The target was Retrovirus-related Pol polyprotein from transposon TNT 1-94-like beta-barrel domain-containing protein, from Panicoideae.

Target sequence: MASSATPPAARSGSAGESAWFIATYATNHMTGDKSLISNLEPVSNQVIKAGVGEGMQVCGRGYVNTETVVLPDVWYVPGLTMNQVSVGQLTHDPDLIVEIGGGACRISKKSDGSVLGKARLRSDHKYAVDFLKIKLN

Starting minibinder sequence: SEEMAEQIEYDYKEAMSLVRDPRDKRRLMELYRRYLNSKDEKEKERIFESFLRLAVRVVYENFQ

Backbone model:
Amino acid sequence: MASSATPPAARSGSAGESAWFIATYATNHMTGDKSLISNLEPVSNQVIKAGVGEGMQVCGRGYVNTETVVLPDVWYVPGLTMNQVSVGQLTHDPDLIVEIGGGACRISKKSDGSVLGKARLRSDHKYAVDFLKIKLN
Amino acid sequence: SEEMAEQIEYDYKEAMSLVRDPRDKRRLMELYRRYLNSKDEKEKERIFESFLRLAVRVVYENFQ
């Protein structure tokens, strides 16, 4: 049996827990993959109110610090199959700009023009994050 | 596609609950209506992107 090419599952949009997707109105950044969360602390009395994952229980929060994605204040939601970057949460920082056009999404800082992240529209019409590095606090 | 339909429906529901300016609501509603009524996938994609761009702008201007 040949040990062929690296499986592409790490970037899969529907089943890939390492892939992150831009969600315009998601209330918070979210993952169903506990292994992505550092400094996990329990959360109670919180459920996802609408959209993808509506009604699912938020069970924890922490931060994500992977090679391509760094995000503060991310919810851990057991059973969620899509990692979501919340545009609403990003825009709480008035120095961040989120721009969508031409099948691309760019996240940058107003203050110095630095690019913090990029996402691209896939054939399944989700904006998949190539990288996104938000300063942890 | 089904993923696009899910995304725009989610954003539409959130927008209708959060957006206060009736002109912004009407613009988003019209884009959503056009999306639902279109039978051309390329046109749906253009409408979807226009809807998302407006939704992001509304988030910036009205929710800080």
């Amino acid at each position: 049996m040949a040990s062929s090419a690296t499986p592409p599952a790490a970037r899969s949009g529907s089943a890939g827990e390492s892939a992150w997707f831009i969600a315009t109105y998601a209330t918070n950044h979210m993952t169903g993959d506990k292994s992505l969360i550092s400094n996990l602390e329990p959360v109670s009395n919180q459920v996802i109110k609408a959209g993808v994952g509506e009604g699912m229980q938020v069970c924890g929060r922490g931060y994500v610090n992977t090679e391509t994605v760094v995000l503060p204040d991310v919810w851990y939601v057991p059973g969620l199959t899509m990692n979501q970057v919340s545009v609403g949460q990003l825009t709480h920082d008035p120095d961040l700009i989120v721009e969508i056009g031409g099948g691309a999404c760019r996240i940058s800082k107003k203050s110095d023009g630095s690019v913090l992240g990029k996402a691209r529209l896939r054939s399944d019409h989700k904006y998949a994050v190539d990288f996104l590095k938000i300063k942890l606090n | 596609s089904e993923e696009m339909a899910e995304q725009i429906e989610y954003d539409y529901k959130e927008a209708m609950s959060l957006v206060r300016d009736p002109r912004d609501k009407r613009r988003l509603m019209e884009l959503y209506r056009r999306y639902l009524n279109s039978k051309d996938e390329k046109e749906k994609e253009r409408i979807f992107e226009s809807f998302l761009r407006l939704a992001v702008r509304v988030v910036y201007e009205n929710f800080q």

All structures and binding outcomes here were computed predictions, not measurements.

The first candidate carried R53→H/V56→L and was predicted to bind more weakly than the starting design. In the binder's third helix, R53 had hydrogen-bonded to the backbone of target I100, while V56 had rested against target V98. The mutant could not be placed reliably, so its contacts were unknown. Histidine may have lacked arginine's reach, or leucine may have crowded the site.

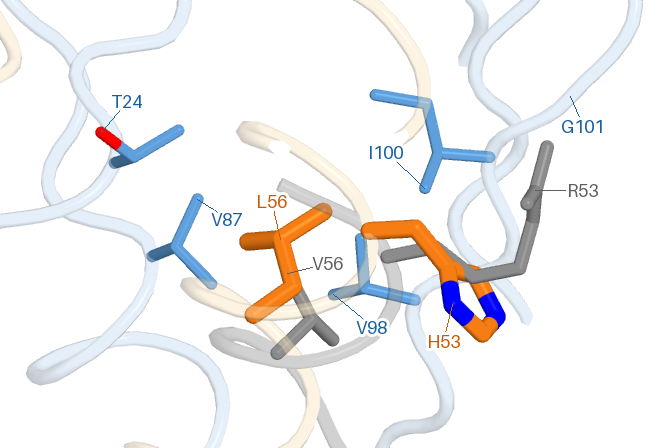
Binder mutations R53→H/V56→L near target V87, V98 and I100, with old side chains in gray, new ones in orange and target residues in blue. Each close-up shows one of several predicted models, with close polar atoms joined by dashes; the discussion ignores those that don't recur across predictions.

With A55→M, predicted binding was reduced, and the starting design remained the running best. This third-helix alanine had lain against target Y25 and hydrogen-bonded to it through the binder's backbone. No dependable arrangement emerged for the mutant, possibly because so close an approach left little room for methionine.

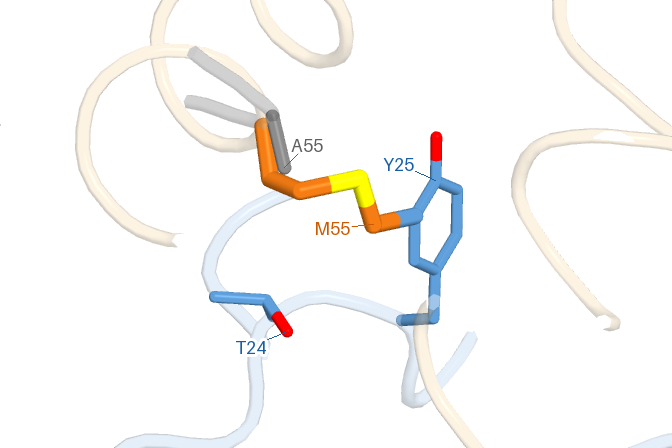
Binder mutation A55→M beside target T24 and Y25.

The mutation E45→M was predicted to improve binding greatly. In the third helix, glutamate had only grazed target H125, whereas methionine lay against target L121, S123 and H125. A flexible, uncharged side chain probably suited this partly nonpolar patch better than a carboxylate, which is costly to remove from water. This candidate became the running best.

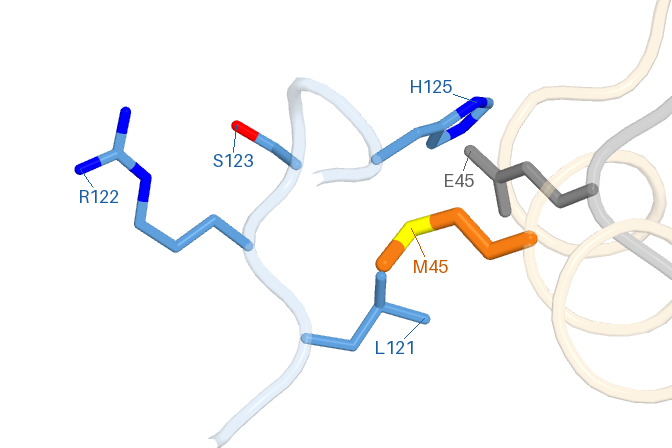
Binder mutation E45→M with target L121, S123 and H125.

Adding A15→V was expected to reduce affinity. In the first helix, alanine had touched target Y25, but valine made no consistent contact, and binder L18 lost its contact with Y25 too. The branched side chain may have disturbed the fit around the tyrosine. A new hydrogen bond from binder Y60 to the backbone of target I97 apparently did not compensate, and the mutation was dropped.

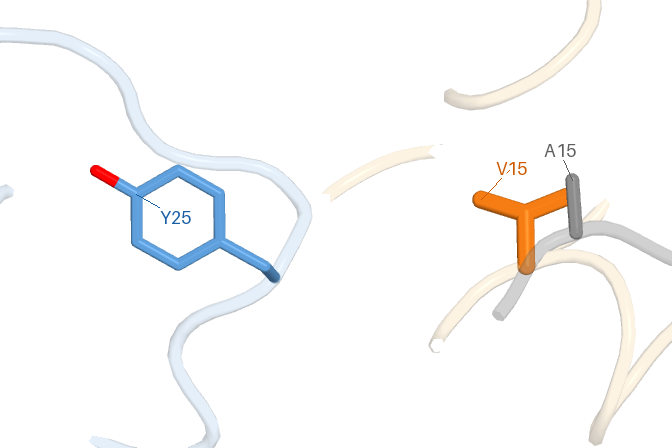
Binder mutation A15→V next to target Y25.

For D11→W, predicted binding was far weaker than for the running best. The first-helix aspartate had been another neighbor of target Y25. With tryptophan there, the binder's position was uncertain, and a plausible reading was that the large indole ring did not fit beside that target loop.

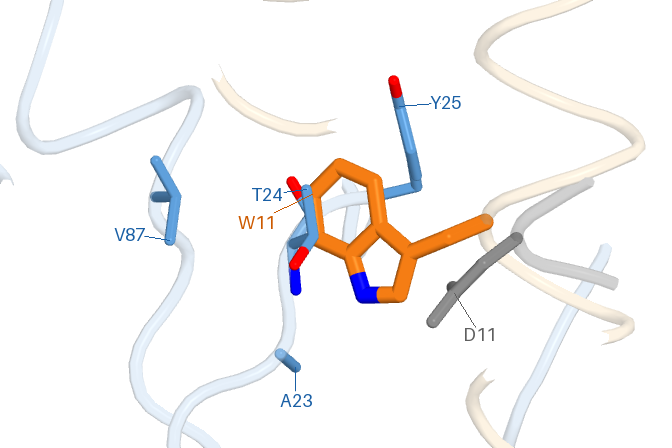
Binder mutation D11→W, overlaid on the earlier design's pose, near target T24, Y25 and V87.

The candidate with Y10→R was predicted to bind more weakly and was set aside. In the first helix, Y10 had hydrogen-bonded to the backbone of target Y25 and leaned on target Y25, A50 and G51. Arginine kept only the G51 contact. Elsewhere, binder E14 and F63 gained contacts with target A50 and G88, respectively, while binder M45 lost target S123. In this sequence, arginine seemed to cover the target loops less well than the aromatic ring.

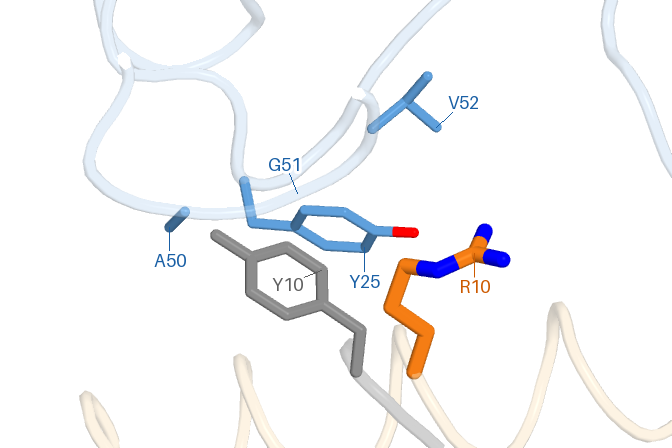
Binder mutation Y10→R among target Y25, A50, G51 and V52.

Together, E49→T/R53→M were predicted to impair binding severely. Binder E49 had touched target I100 and G101 and hydrogen-bonded to target Y127 and the backbone of G102 and G103. One helical turn away, R53 had bonded to the backbone of target I100. The mutant had no trustworthy placement. Threonine is shorter than glutamate and methionine's side chain cannot donate a hydrogen bond, so the polar network was probably lost, though neither mutation could be blamed alone.

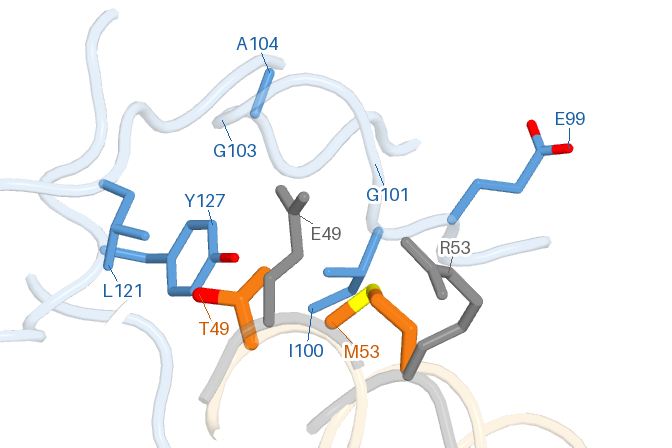
Binder mutations E49→T/R53→M, superimposed on the earlier pose, with target I100, G101, G103 and Y127.

With Y10→R/L52→K, predicted binding was sharply reduced. Binder L52, in the third helix, had nestled against target I100 and Y127, and Y10 had covered the target loops at Y25 and G51. The new complex was too uncertain to interpret. A charged lysine likely suited that hydrophobic site poorly, but Y10→R had already been unfavorable alone. The running best still carried only E45→M.

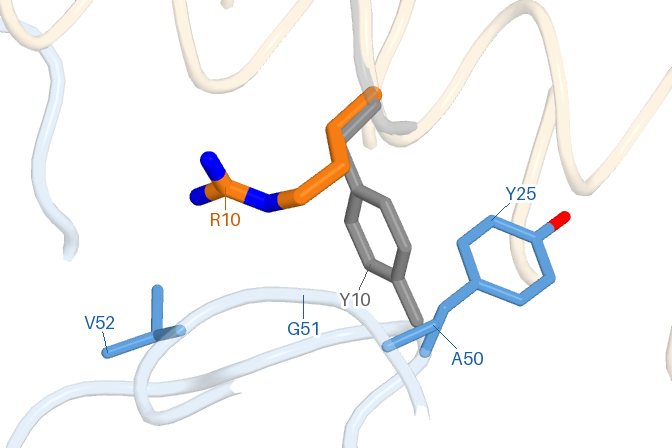
Binder mutation Y10→R, laid over the earlier pose, near target Y25, A50 and G51.

The pair E14→K/F63→Q was expected to enhance affinity, and both mutations joined the running best. In the first helix, lysine touched target Y25 as glutamate had. Near the end of the third helix, F63 had contacted only target H92, whereas glutamine met target G88, T91 and H92 and hydrogen-bonded to T91 and the G88 backbone. An amide appeared to suit this polar stretch of target helix, although its effect was not isolated. Other contacts also moved: binder L52 reached target T24, binder Y10 bonded to target E54, and binder A55 lost its hydrogen bond to target Y25.

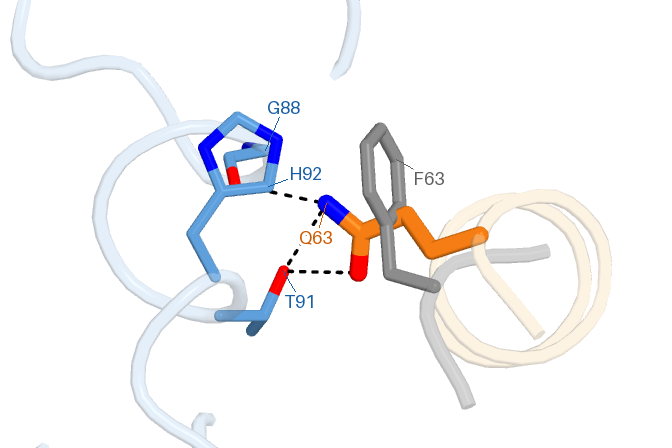
Binder mutation F63→Q against target G88, T91 and H92.

After F48→H/Y60→F, predicted binding was much weaker. Both positions lay in the third helix. F48 had pressed against target L121 and H125, but histidine found no lasting partner. F60 kept tyrosine's contact with target T91 and added target Y25, V87 and G88. However, the binder shifted, and its Y35 lost a hydrogen bond to target H125. Losing the hydrophobic ring at position 48 was a plausible cause, though that change was never tested alone.

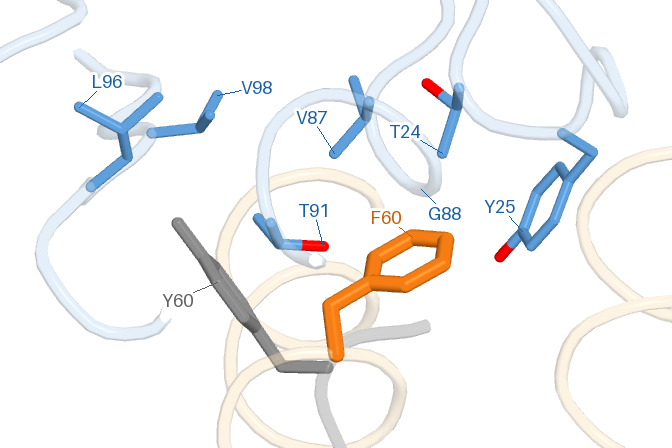
Binder mutation Y60→F with target Y25, V87, G88 and T91.

A candidate combining D11→L/E49→H was predicted to bind far more weakly. Binder D11 had sat against target Y25, and E49 had hydrogen-bonded to target G102, G103 and Y127. The mutant's contacts could not be established. A carboxylate is well suited to accepting hydrogen bonds from a glycine-rich backbone, and histidine probably could not substitute, although leucine at position 11 may also have contributed.

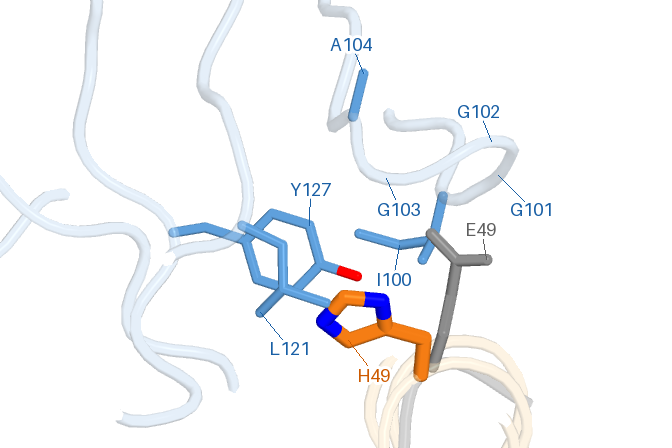
Binder mutation E49→H, overlaid on the earlier pose, beside target G101, G102, G103 and Y127.

The first-helix mutations Y10→N/K14→V were expected to reduce affinity substantially and were not kept. Binder Y10 had touched target G51 and hydrogen-bonded to its backbone and to target E54, but asparagine held no stable contact. Valine still met target Y25, as lysine had. The contacts thus suggested that position 10 needed a longer side chain, without excluding a cost from valine, which favors helices less than lysine does.

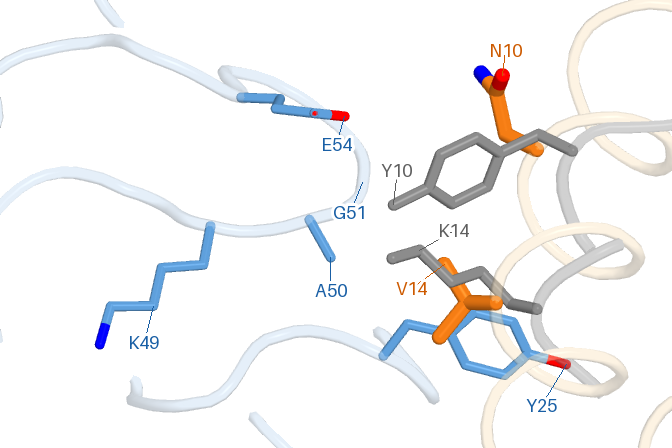
Binder mutations Y10→N/K14→V near target Y25, G51 and E54.

With E6→R/M45→S, predicted binding was improved, giving a new running best. Methionine had lain against target L121 and H125, and the small serine instead hydrogen-bonded to H125. Position 6, in the first helix, made no persistent contact before or after, though its charge reversal could have acted indirectly. Binder Y10 also returned to target Y25 and A50, giving up its hydrogen bonds to target G51 and E54. The gain could not be assigned to either mutation alone.

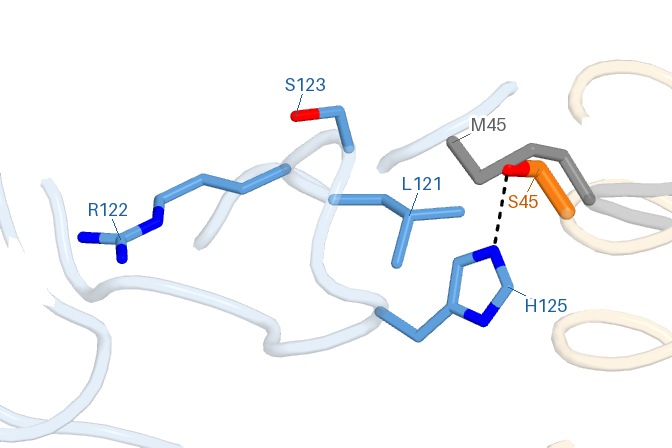
Binder mutation M45→S with target L121, S123 and H125.

On this background, the candidate with Y10→R was predicted to bind more tightly and became the running best. Tyrosine had contacted target Y25, A50 and G51, while arginine lay along Y25, G51 and V52. Binder Q7 gained hydrogen bonds to the backbone of target D124 and H125, and binder D11 bonded to target T24, although binder A15 and L18 parted from Y25. The same mutation had been unfavorable before positions 6, 14, 45 and 63 changed. Those changes may have let the first helix settle differently, making arginine's value depend on its surroundings.

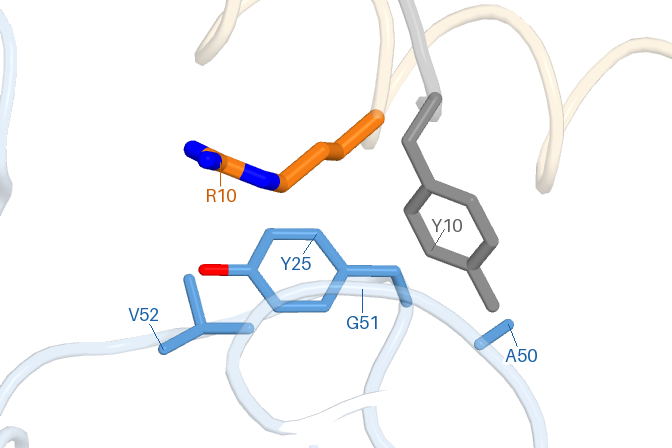
Binder mutation Y10→R among target Y25, A50, G51 and V52.

The mutation Y60→M left predicted binding essentially unchanged. Tyrosine had touched target T91 and hydrogen-bonded to target K110. Methionine kept T91 and exchanged that bond for contacts with target I97 and V98, so nonpolar packing seemingly offset the lost polar interaction. The running best retained Y60.

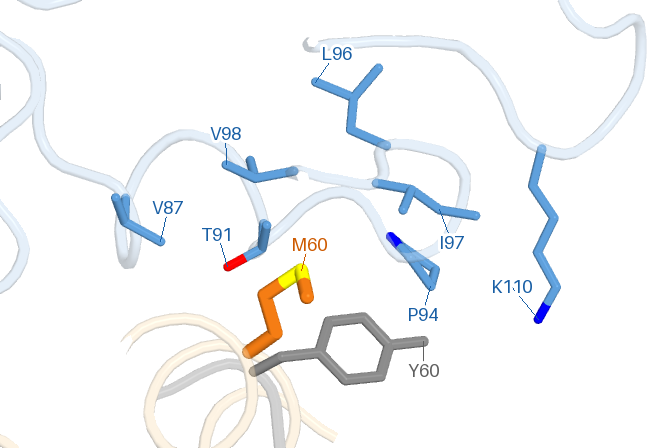
Binder mutation Y60→M near target T91, I97, V98 and K110.

For V56→S, predicted binding was greatly reduced. The binder's valine had fitted among target V87, V98 and I100, but serine touched only V87, and the binder adopted a different pose. A small hydroxyl group was probably a poor match for this hydrophobic cluster, which may have helped hold the third helix in place.

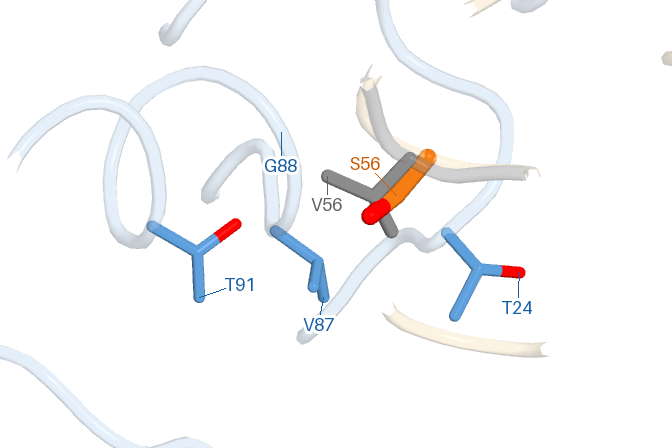
Binder mutation V56→S, with the old binder laid onto the new pose, near target T24, V87, G88 and T91.

Introducing S45→R was predicted to impair binding strongly, so serine stayed. Arginine gave up serine's hydrogen bond to target H125, instead touching target L121 and bonding to its backbone. Binder Q7 lost its bond to target D124, and binder R10 lost target Y25 and V52, while binder L18, A55 and V59 gained contacts with Y25. Accommodating a long, charged side chain here may have unsettled the wider interface.

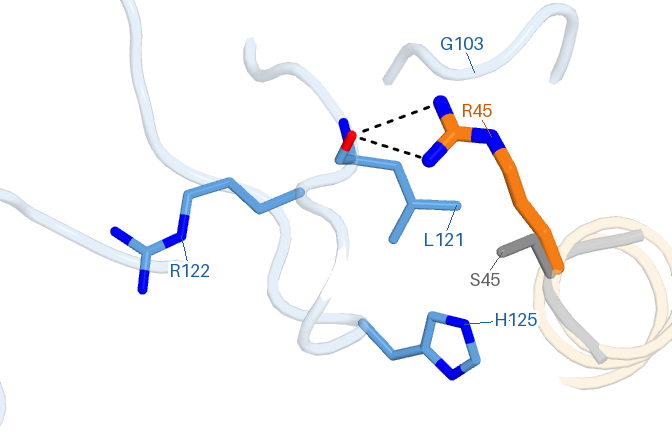
Binder mutation S45→R beside target L121, R122 and H125.

The best design overall carried E6→R/Y10→R/E14→K/E45→S/F63→Q. It was predicted to bind far more tightly than the starting design, with a confidently modelled interface.

Final sequence: SEEMARQIERDYKKAMSLVRDPRDKRRLMELYRRYLNSKDEKEKSRIFESFLRLAVRVVYENQQ

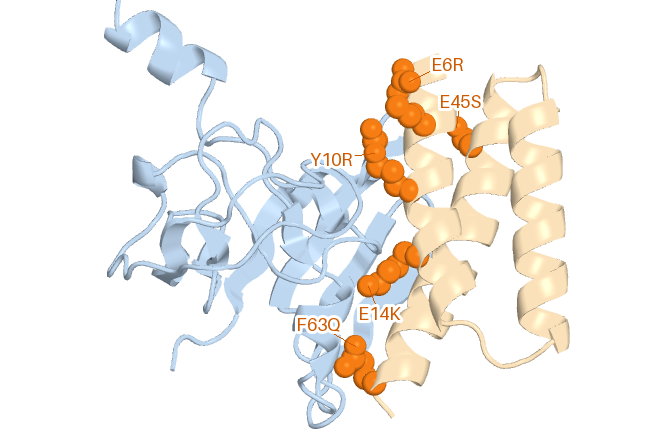
The whole final complex, with the target in pale blue, the binder in pale orange and side chains that differ from the start as orange spheres.

The predictions favored a binder whose third helix presented a hydrophobic center: F48 against target L121, H125 and Y127, L52 against target T24 and Y127, and V56 against target V87, V98 and I100. Around it they favored hydrogen-bonding side chains, with E49 and R53 reaching the target backbone between I100 and G103, and Q63 meeting target T91 and H92. Position 45 did best uncharged, as serine or methionine, beside target H125, and position 60 accepted tyrosine or methionine. Support for positions 48, 49, 52, 53 and 63 came only from contacts and paired mutations.

In the first helix, the predictions favored a compact D11 and A15 near target Y25, and a side chain at position 10 long enough to reach target G51, either tyrosine or arginine depending on the background. They disfavored extra bulk at binder positions 11, 15 and 55, charge at position 45, polar replacements in the hydrophobic center, and combinations that removed E49 or R53.